# Fitting a nanobody to a repressor's helices and acidic loop

An acidic protein surface poses a chemical problem: its carboxylates are comfortable in water, and a binder that covers them must offer something in return. This site, on a transcriptional repressor from a Planctomycetota bacterium, pairs an acidic loop with a helical face that mixes charged and greasy side chains.

Target sequence: MHPQFGPPSSKCVRDCKRIRSDLESPVMRKTRQREAILAVLSGERRPLTPTEIVGLADQAVPGINLATVYRNLKLLAETGQVISVECFGQTARYEVAGLDHHHHFLCEDCDRLFDLPGCVEDFESIAPRGFEVRRHHVQLAGRCDECAAG

Starting nanobody: QVQLQESGGGLVQAGGSLRLSCAASGRTDFIIRVGWFRKAPGKEREFVAAINLESGRTYYADSVKGRFAFSRDNAKNTVYLQMNSLKPEDTAVYYCVAKILPRGRYDSEEAYDYWGQGTQVTVSS

Nothing here is measured in a lab: every structure and every outcome is a computer prediction. Residues are numbered sequentially along each chain, without an antibody numbering scheme.

At the start, the nanobody's CDR1 loop lies along target residues E52 to L66. CDR2 touches target T49, T91 and the acidic E108–D111 loop, while CDR3 reaches from target L56 to C147. Each candidate makes replacements in the best design so far and is compared with it.

## Around the acidic loop

Q: What does F30I/R33A/E54D/D107S do?

A: It is predicted to be tolerated, and the starting design stays. In CDR1, I30 covers target V54 and G55 as phenylalanine did, while A33 gives up arginine's hydrogen bonds to the backbone of target D109 and C110. In CDR2, D54 trades packing for hydrogen bonds to target T49 and T51, perhaps offsetting that loss. CDR3 position 107 has no lasting contact either way.

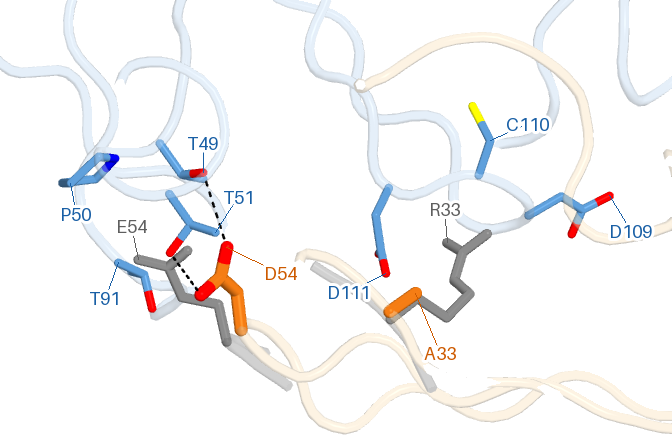
E54D and R33A near target T49, T51, D109 and C110, with old side chains gray, new ones orange and target residues blue. In every panel, a dashed line is a polar contact in that particular model; the discussion ignores those that don't recur across predictions.

Q: How does E54P/R103K fare?

A: It is a large predicted loss, with no reliable bound arrangement. Binder E54 rested against target T49 and T91, whereas R103 in CDR3 only grazed the target. Proline removes a backbone NH and may distort CDR2, though the two replacements cannot be separated.

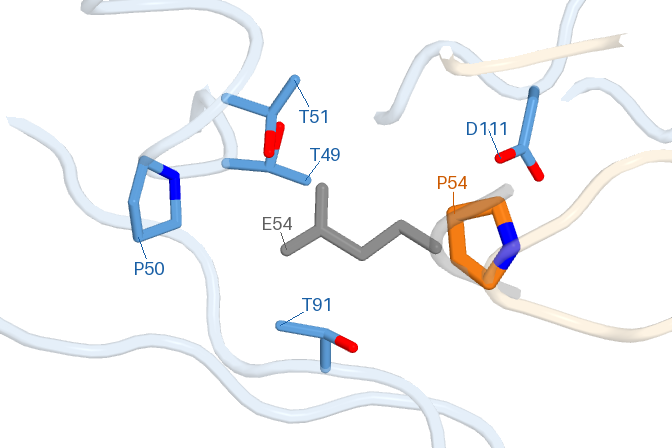
E54P beside target T49, T51 and T91.

Q: What about two lysines, R57K/P102K?

A: The pair is predicted to be harmless, but brings no advance. Position 57 in CDR2 stays only loosely near target E108. In CDR3, K102 loses proline's packing on target E52 and L56, while a new salt bridge from binder R33 to target D111 may compensate.

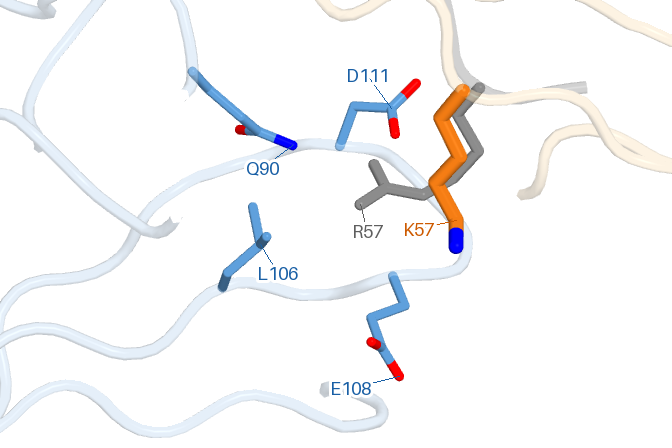
R57K near target E108 and D111.

Q: Is there room for N52Y/Y106W?

A: This candidate is predicted to weaken binding sharply, and the model cannot place it with confidence. N52 in CDR2 hydrogen-bonded to target D111, and Y106 in CDR3 lay against target D109. Both replacements add bulk, so crowding at the acidic loop is plausible.

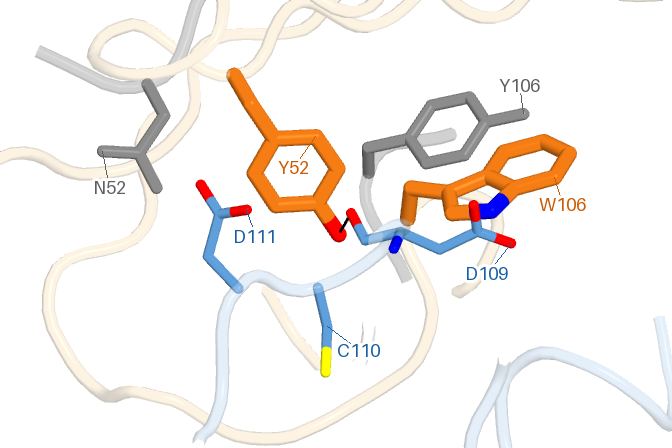
N52Y and Y106W by target D109, C110 and D111.

Q: What happens with N52R/P102L/R103Y?

A: It scores far below the starting design, without a trustworthy pose. Arginine might seem a natural partner for target D111, but it is much longer than the asparagine that bonded there. Proline's fit against target E52 and L56 and the glancing R103 change too, so the cause remains open.

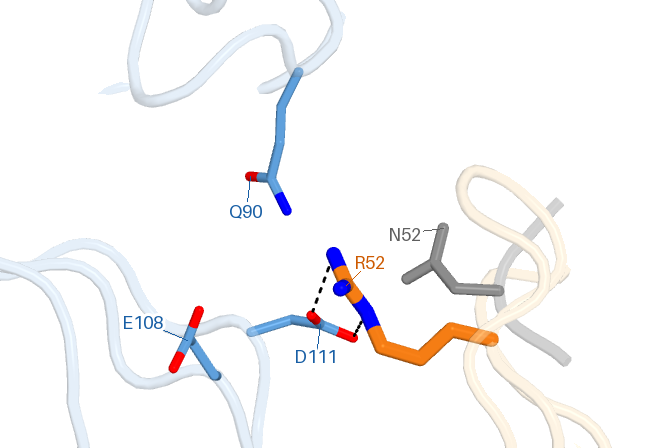
N52R near target Q90, E108 and D111.

Q: And F30H/R57H/R105Y?

A: The combination is predicted to be very damaging and leaves the docking uncertain. Histidine makes position 30 more polar where it faced target V54 and G55, while R57 had little contact to lose. Tyrosine removes the CDR3 arginine that paired with target D109 and lay along C147 and G150. Either polarity or ring shape could be responsible.

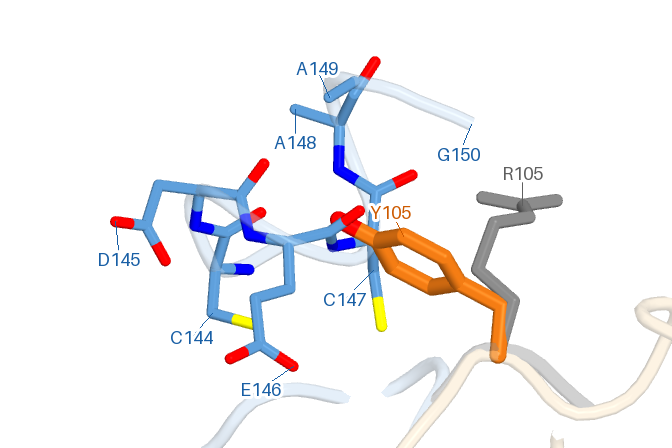
R105Y, laid onto the earlier design's pose, near target E146, C147 and G150.

## CDR1 and the helical face

Q: How does D29R/Y59R/L101F compare?

A: It is predicted to be harmful. R29 leaves aspartate's place by target N65 and L66 to engage D58 and the I64 backbone. Binder R27 loses its own bond to I64, suggesting that the arginines compete. In CDR2, R59 keeps tyrosine's hydrogen bond to the target E108 backbone but not its packing, and F101 in CDR3 loses leucine's contact with target L56.

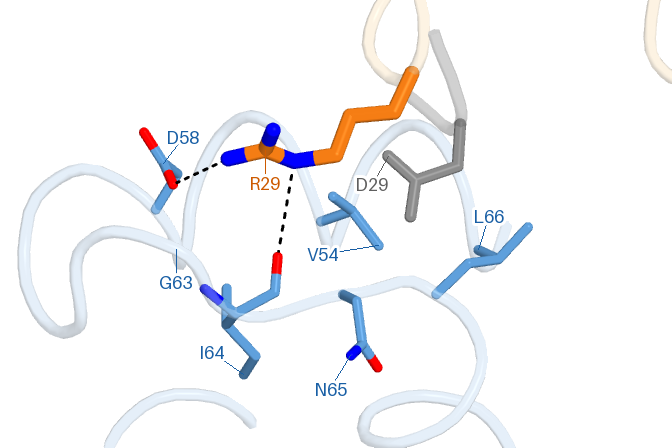
D29R among target D58, I64, N65 and L66.

Q: What comes of I32L/K99R?

A: It is a predicted gain and becomes the best design so far. L32 rests on target T51 as well as the E52 that isoleucine touched. In CDR3, K99 had no stable partner, but R99 hydrogen-bonds to the target C110 backbone, a role binder R33 gives up. Leucine's shape and arginine's longer reach may both contribute.

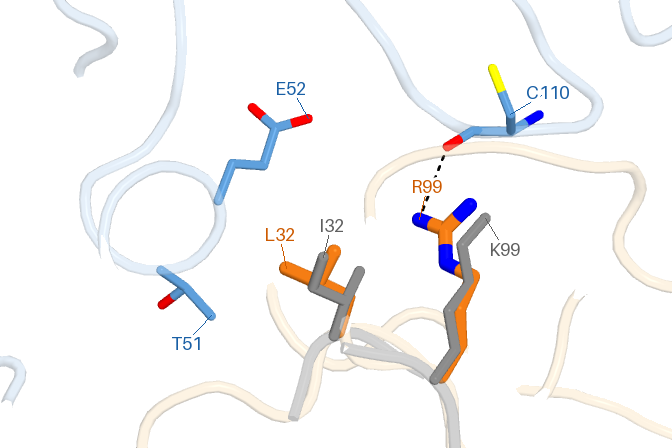
I32L and K99R with target T51, E52 and C110.

Q: What follows from L32Y/I100V?

A: The pair scores below the best design so far. Y32 abandons target T51 and E52 for C110 and D111, as though the ring were too large for leucine's place. In CDR3, V100 loses a faint contact with target G55.

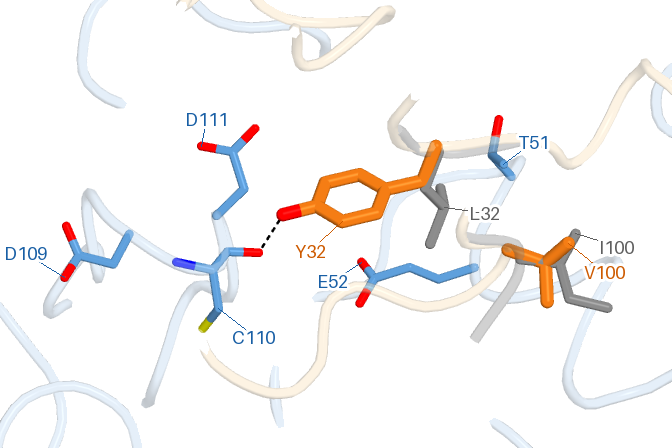
L32Y and I100V, with target T51, E52, C110 and D111.

Q: Where does F30M/E54D/Y59N land?

A: It is predicted to strengthen binding and is carried forward. Flexible M30 keeps phenylalanine's contacts with target V54 and G55 and extends to D58. Where glutamate only leaned on target T49, the shorter D54 hydrogen-bonds to T49 and T51, whose hydroxyls suit a carboxylate, and to T91 through backbone. N59 largely lets go of target E108. E54D also appeared in a neutral candidate, so it cannot simply take the credit.

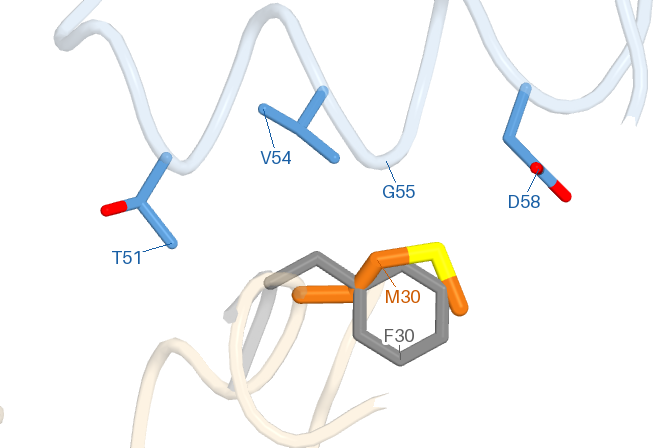
F30M against target V54, G55 and D58.

## CDR2 and CDR3 along the acidic loop

Q: What is the effect of R57N/D107S/E110K?

A: It is predicted to weaken binding. In the best design so far, R57 forms salt bridges with target E108 and D111, whereas N57 merely brushes target Q90. Binder positions 107 and 110 stay clear of the target before and after, so the lost charge pairing is the most visible explanation.

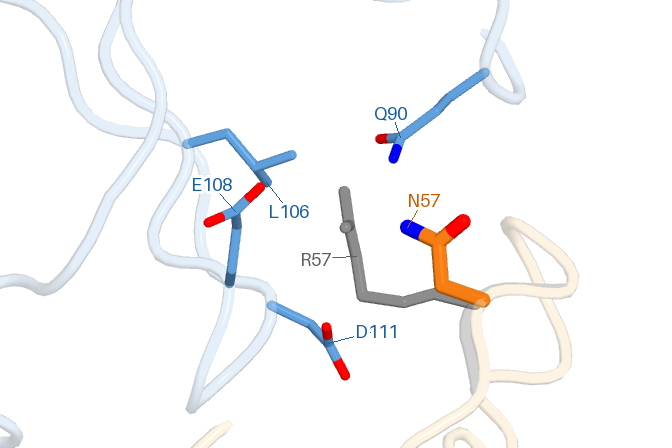
R57N near target Q90, E108 and D111.

Q: How about S55N/P102L/G104D/R105V?

A: This is a steep predicted loss, with no dependable complex to inspect. Binder S55 touched target Q90, P102 met target E52 and L56, and R105 lay on target C147 and G150. G104 sat near target D109 and E146, where an added carboxylate could be repelled. Any of these changes might matter.

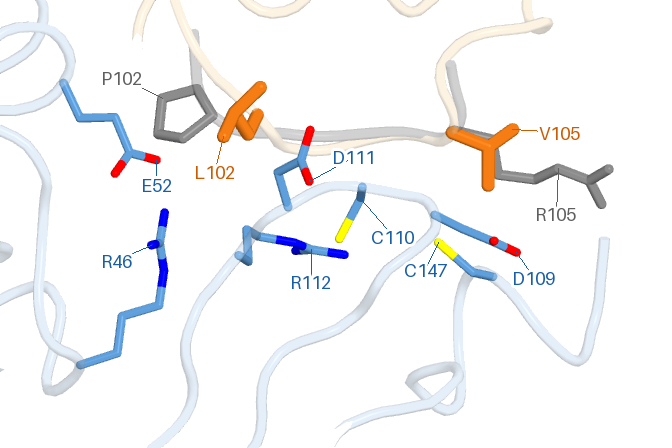
P102L and R105V, with target E52, D109 and C147.

Q: What does R57N/R105S/D107S give?

A: It is predicted to be damaging. N57 again forfeits the salt bridges to target E108 and D111. S105 only skims target C147, where arginine packed, and S107 still finds no partner. Both arginines appear to leave without a substitute contact.

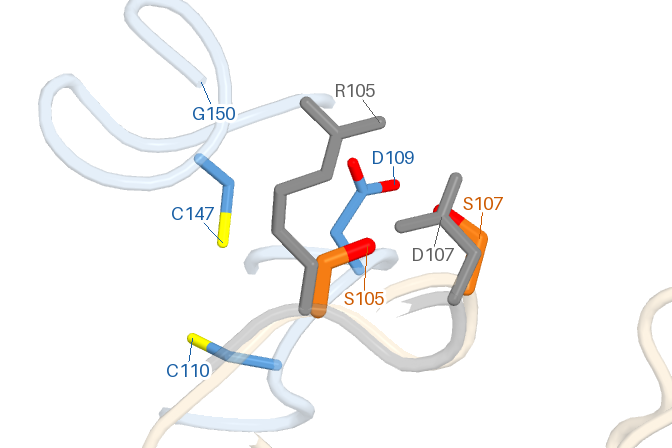
R105S and D107S near target D109, C147 and G150.

## The edges of the helical face

Q: What does R27N/L32D change?

A: It scores about level with the best design so far, which stays. N27 loses arginine's salt bridge to target D58 and its contacts with G63 and I64, and D32 keeps target T51 but not E52. Small gains elsewhere, including binder D29 against target N65, do not clearly explain the tolerance.

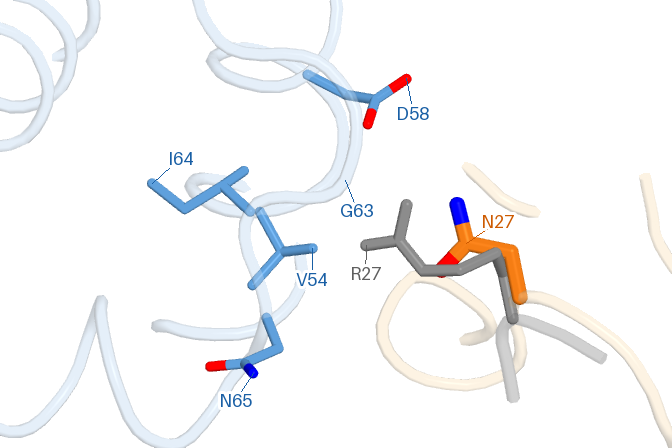
R27N near target D58, G63 and I64.

Q: How does I31E/L101D turn out?

A: It is predicted to be very harmful, and no convincing pose emerges. I31 in CDR1 only grazed target T51, and L101 made light contact with target G55, L56 and Q59. Carboxylates may be costly beside a face that already carries target E52 and D58, or may unsettle the binder's loops.

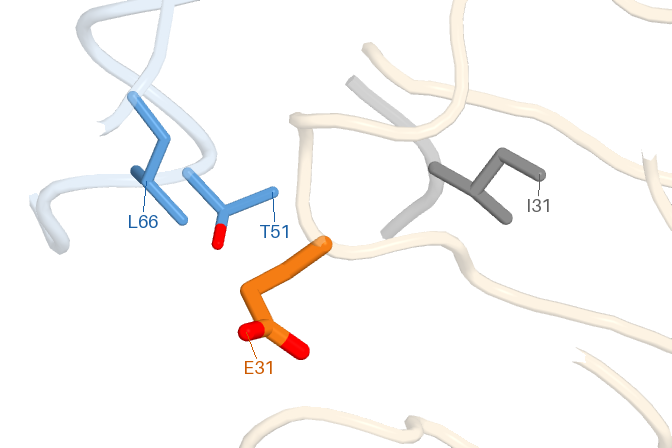
I31E, laid onto the earlier design's pose, near target T51 and L66.

## Between target D111 and C147

Q: What happens with R33A/R57N?

A: The pair is predicted to be tolerated, and is not kept. A33 loses arginine's bonds to target D109 and D111. This time N57, though without the old salt bridges, hydrogen-bonds to target D111, and binder Y106 settles against target C110 and D111. Shortening position 33 may open room for both.

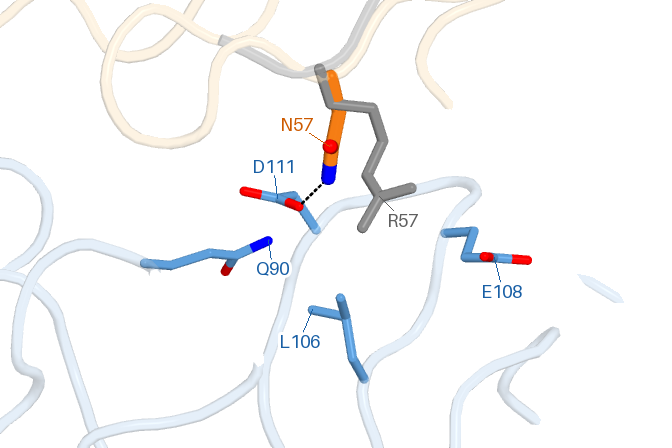
R57N with target Q90, E108 and D111.

Q: And R33A/V34I/R57N/R105S?

A: It is predicted to be advantageous, and all four replacements are kept. A33 again withdraws from the acidic loop. N57 trades arginine's salt bridges for hydrogen bonds to target D111 and the E108 backbone, while S105 keeps target C147 but not G150. Binder L101 gains packing on target L56, and D54 loses target T49 and T91. V34I and R105S together separate this candidate from the previous one. Position 34 in CDR1 has no lasting target contact with either residue, so any effect there is probably indirect.

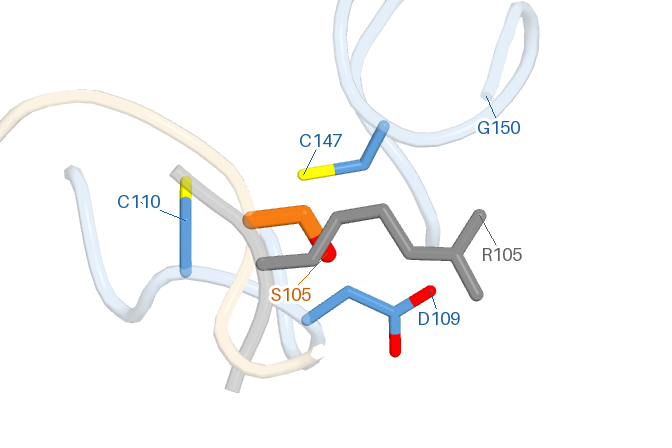
R105S beside target D109, C110, C147 and G150.

## What this target wants

The best design overall carries F30M/I32L/R33A/V34I/E54D/R57N/Y59N/K99R/R105S. It scores far above the start, with a confidently predicted interface.

Final sequence: QVQLQESGGGLVQAGGSLRLSCAASGRTDMILAIGWFRKAPGKEREFVAAINLDSGNTNYADSVKGRFAFSRDNAKNTVYLQMNSLKPEDTAVYYCVARILPRGSYDSEEAYDYWGQGTQVTVSS

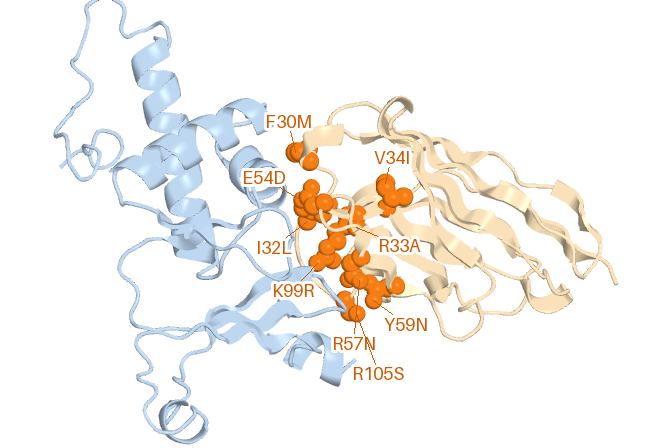
The whole final complex, with the target pale blue, the binder pale orange and side chains that differ from the start as orange spheres.

On the helical face, the predictions favor moderately sized nonpolar side chains: binder M30 over target V54 and G55, L32 on target T51 and E52, and L101 and P102 around target L56. Binder D54 adds a short hydrogen-bond acceptor for target T51. Positions 27, 32 and 102 show some latitude.

At the acidic loop, they favor well-placed hydrogen bonds over simply adding positive charge. Binder N52, N57 and Y106 converge on target D111, while N57, N59 and R99 bond to the loop's backbone. Asparagine at 57 holds up only in candidates that also have alanine at 33.

The predictions argue against bulk at binder positions 32, 52 and 106, proline at 54, arginine at 29, and acids at 31, 101 and 104. Each was tried alongside other replacements, so these cautions remain inferences.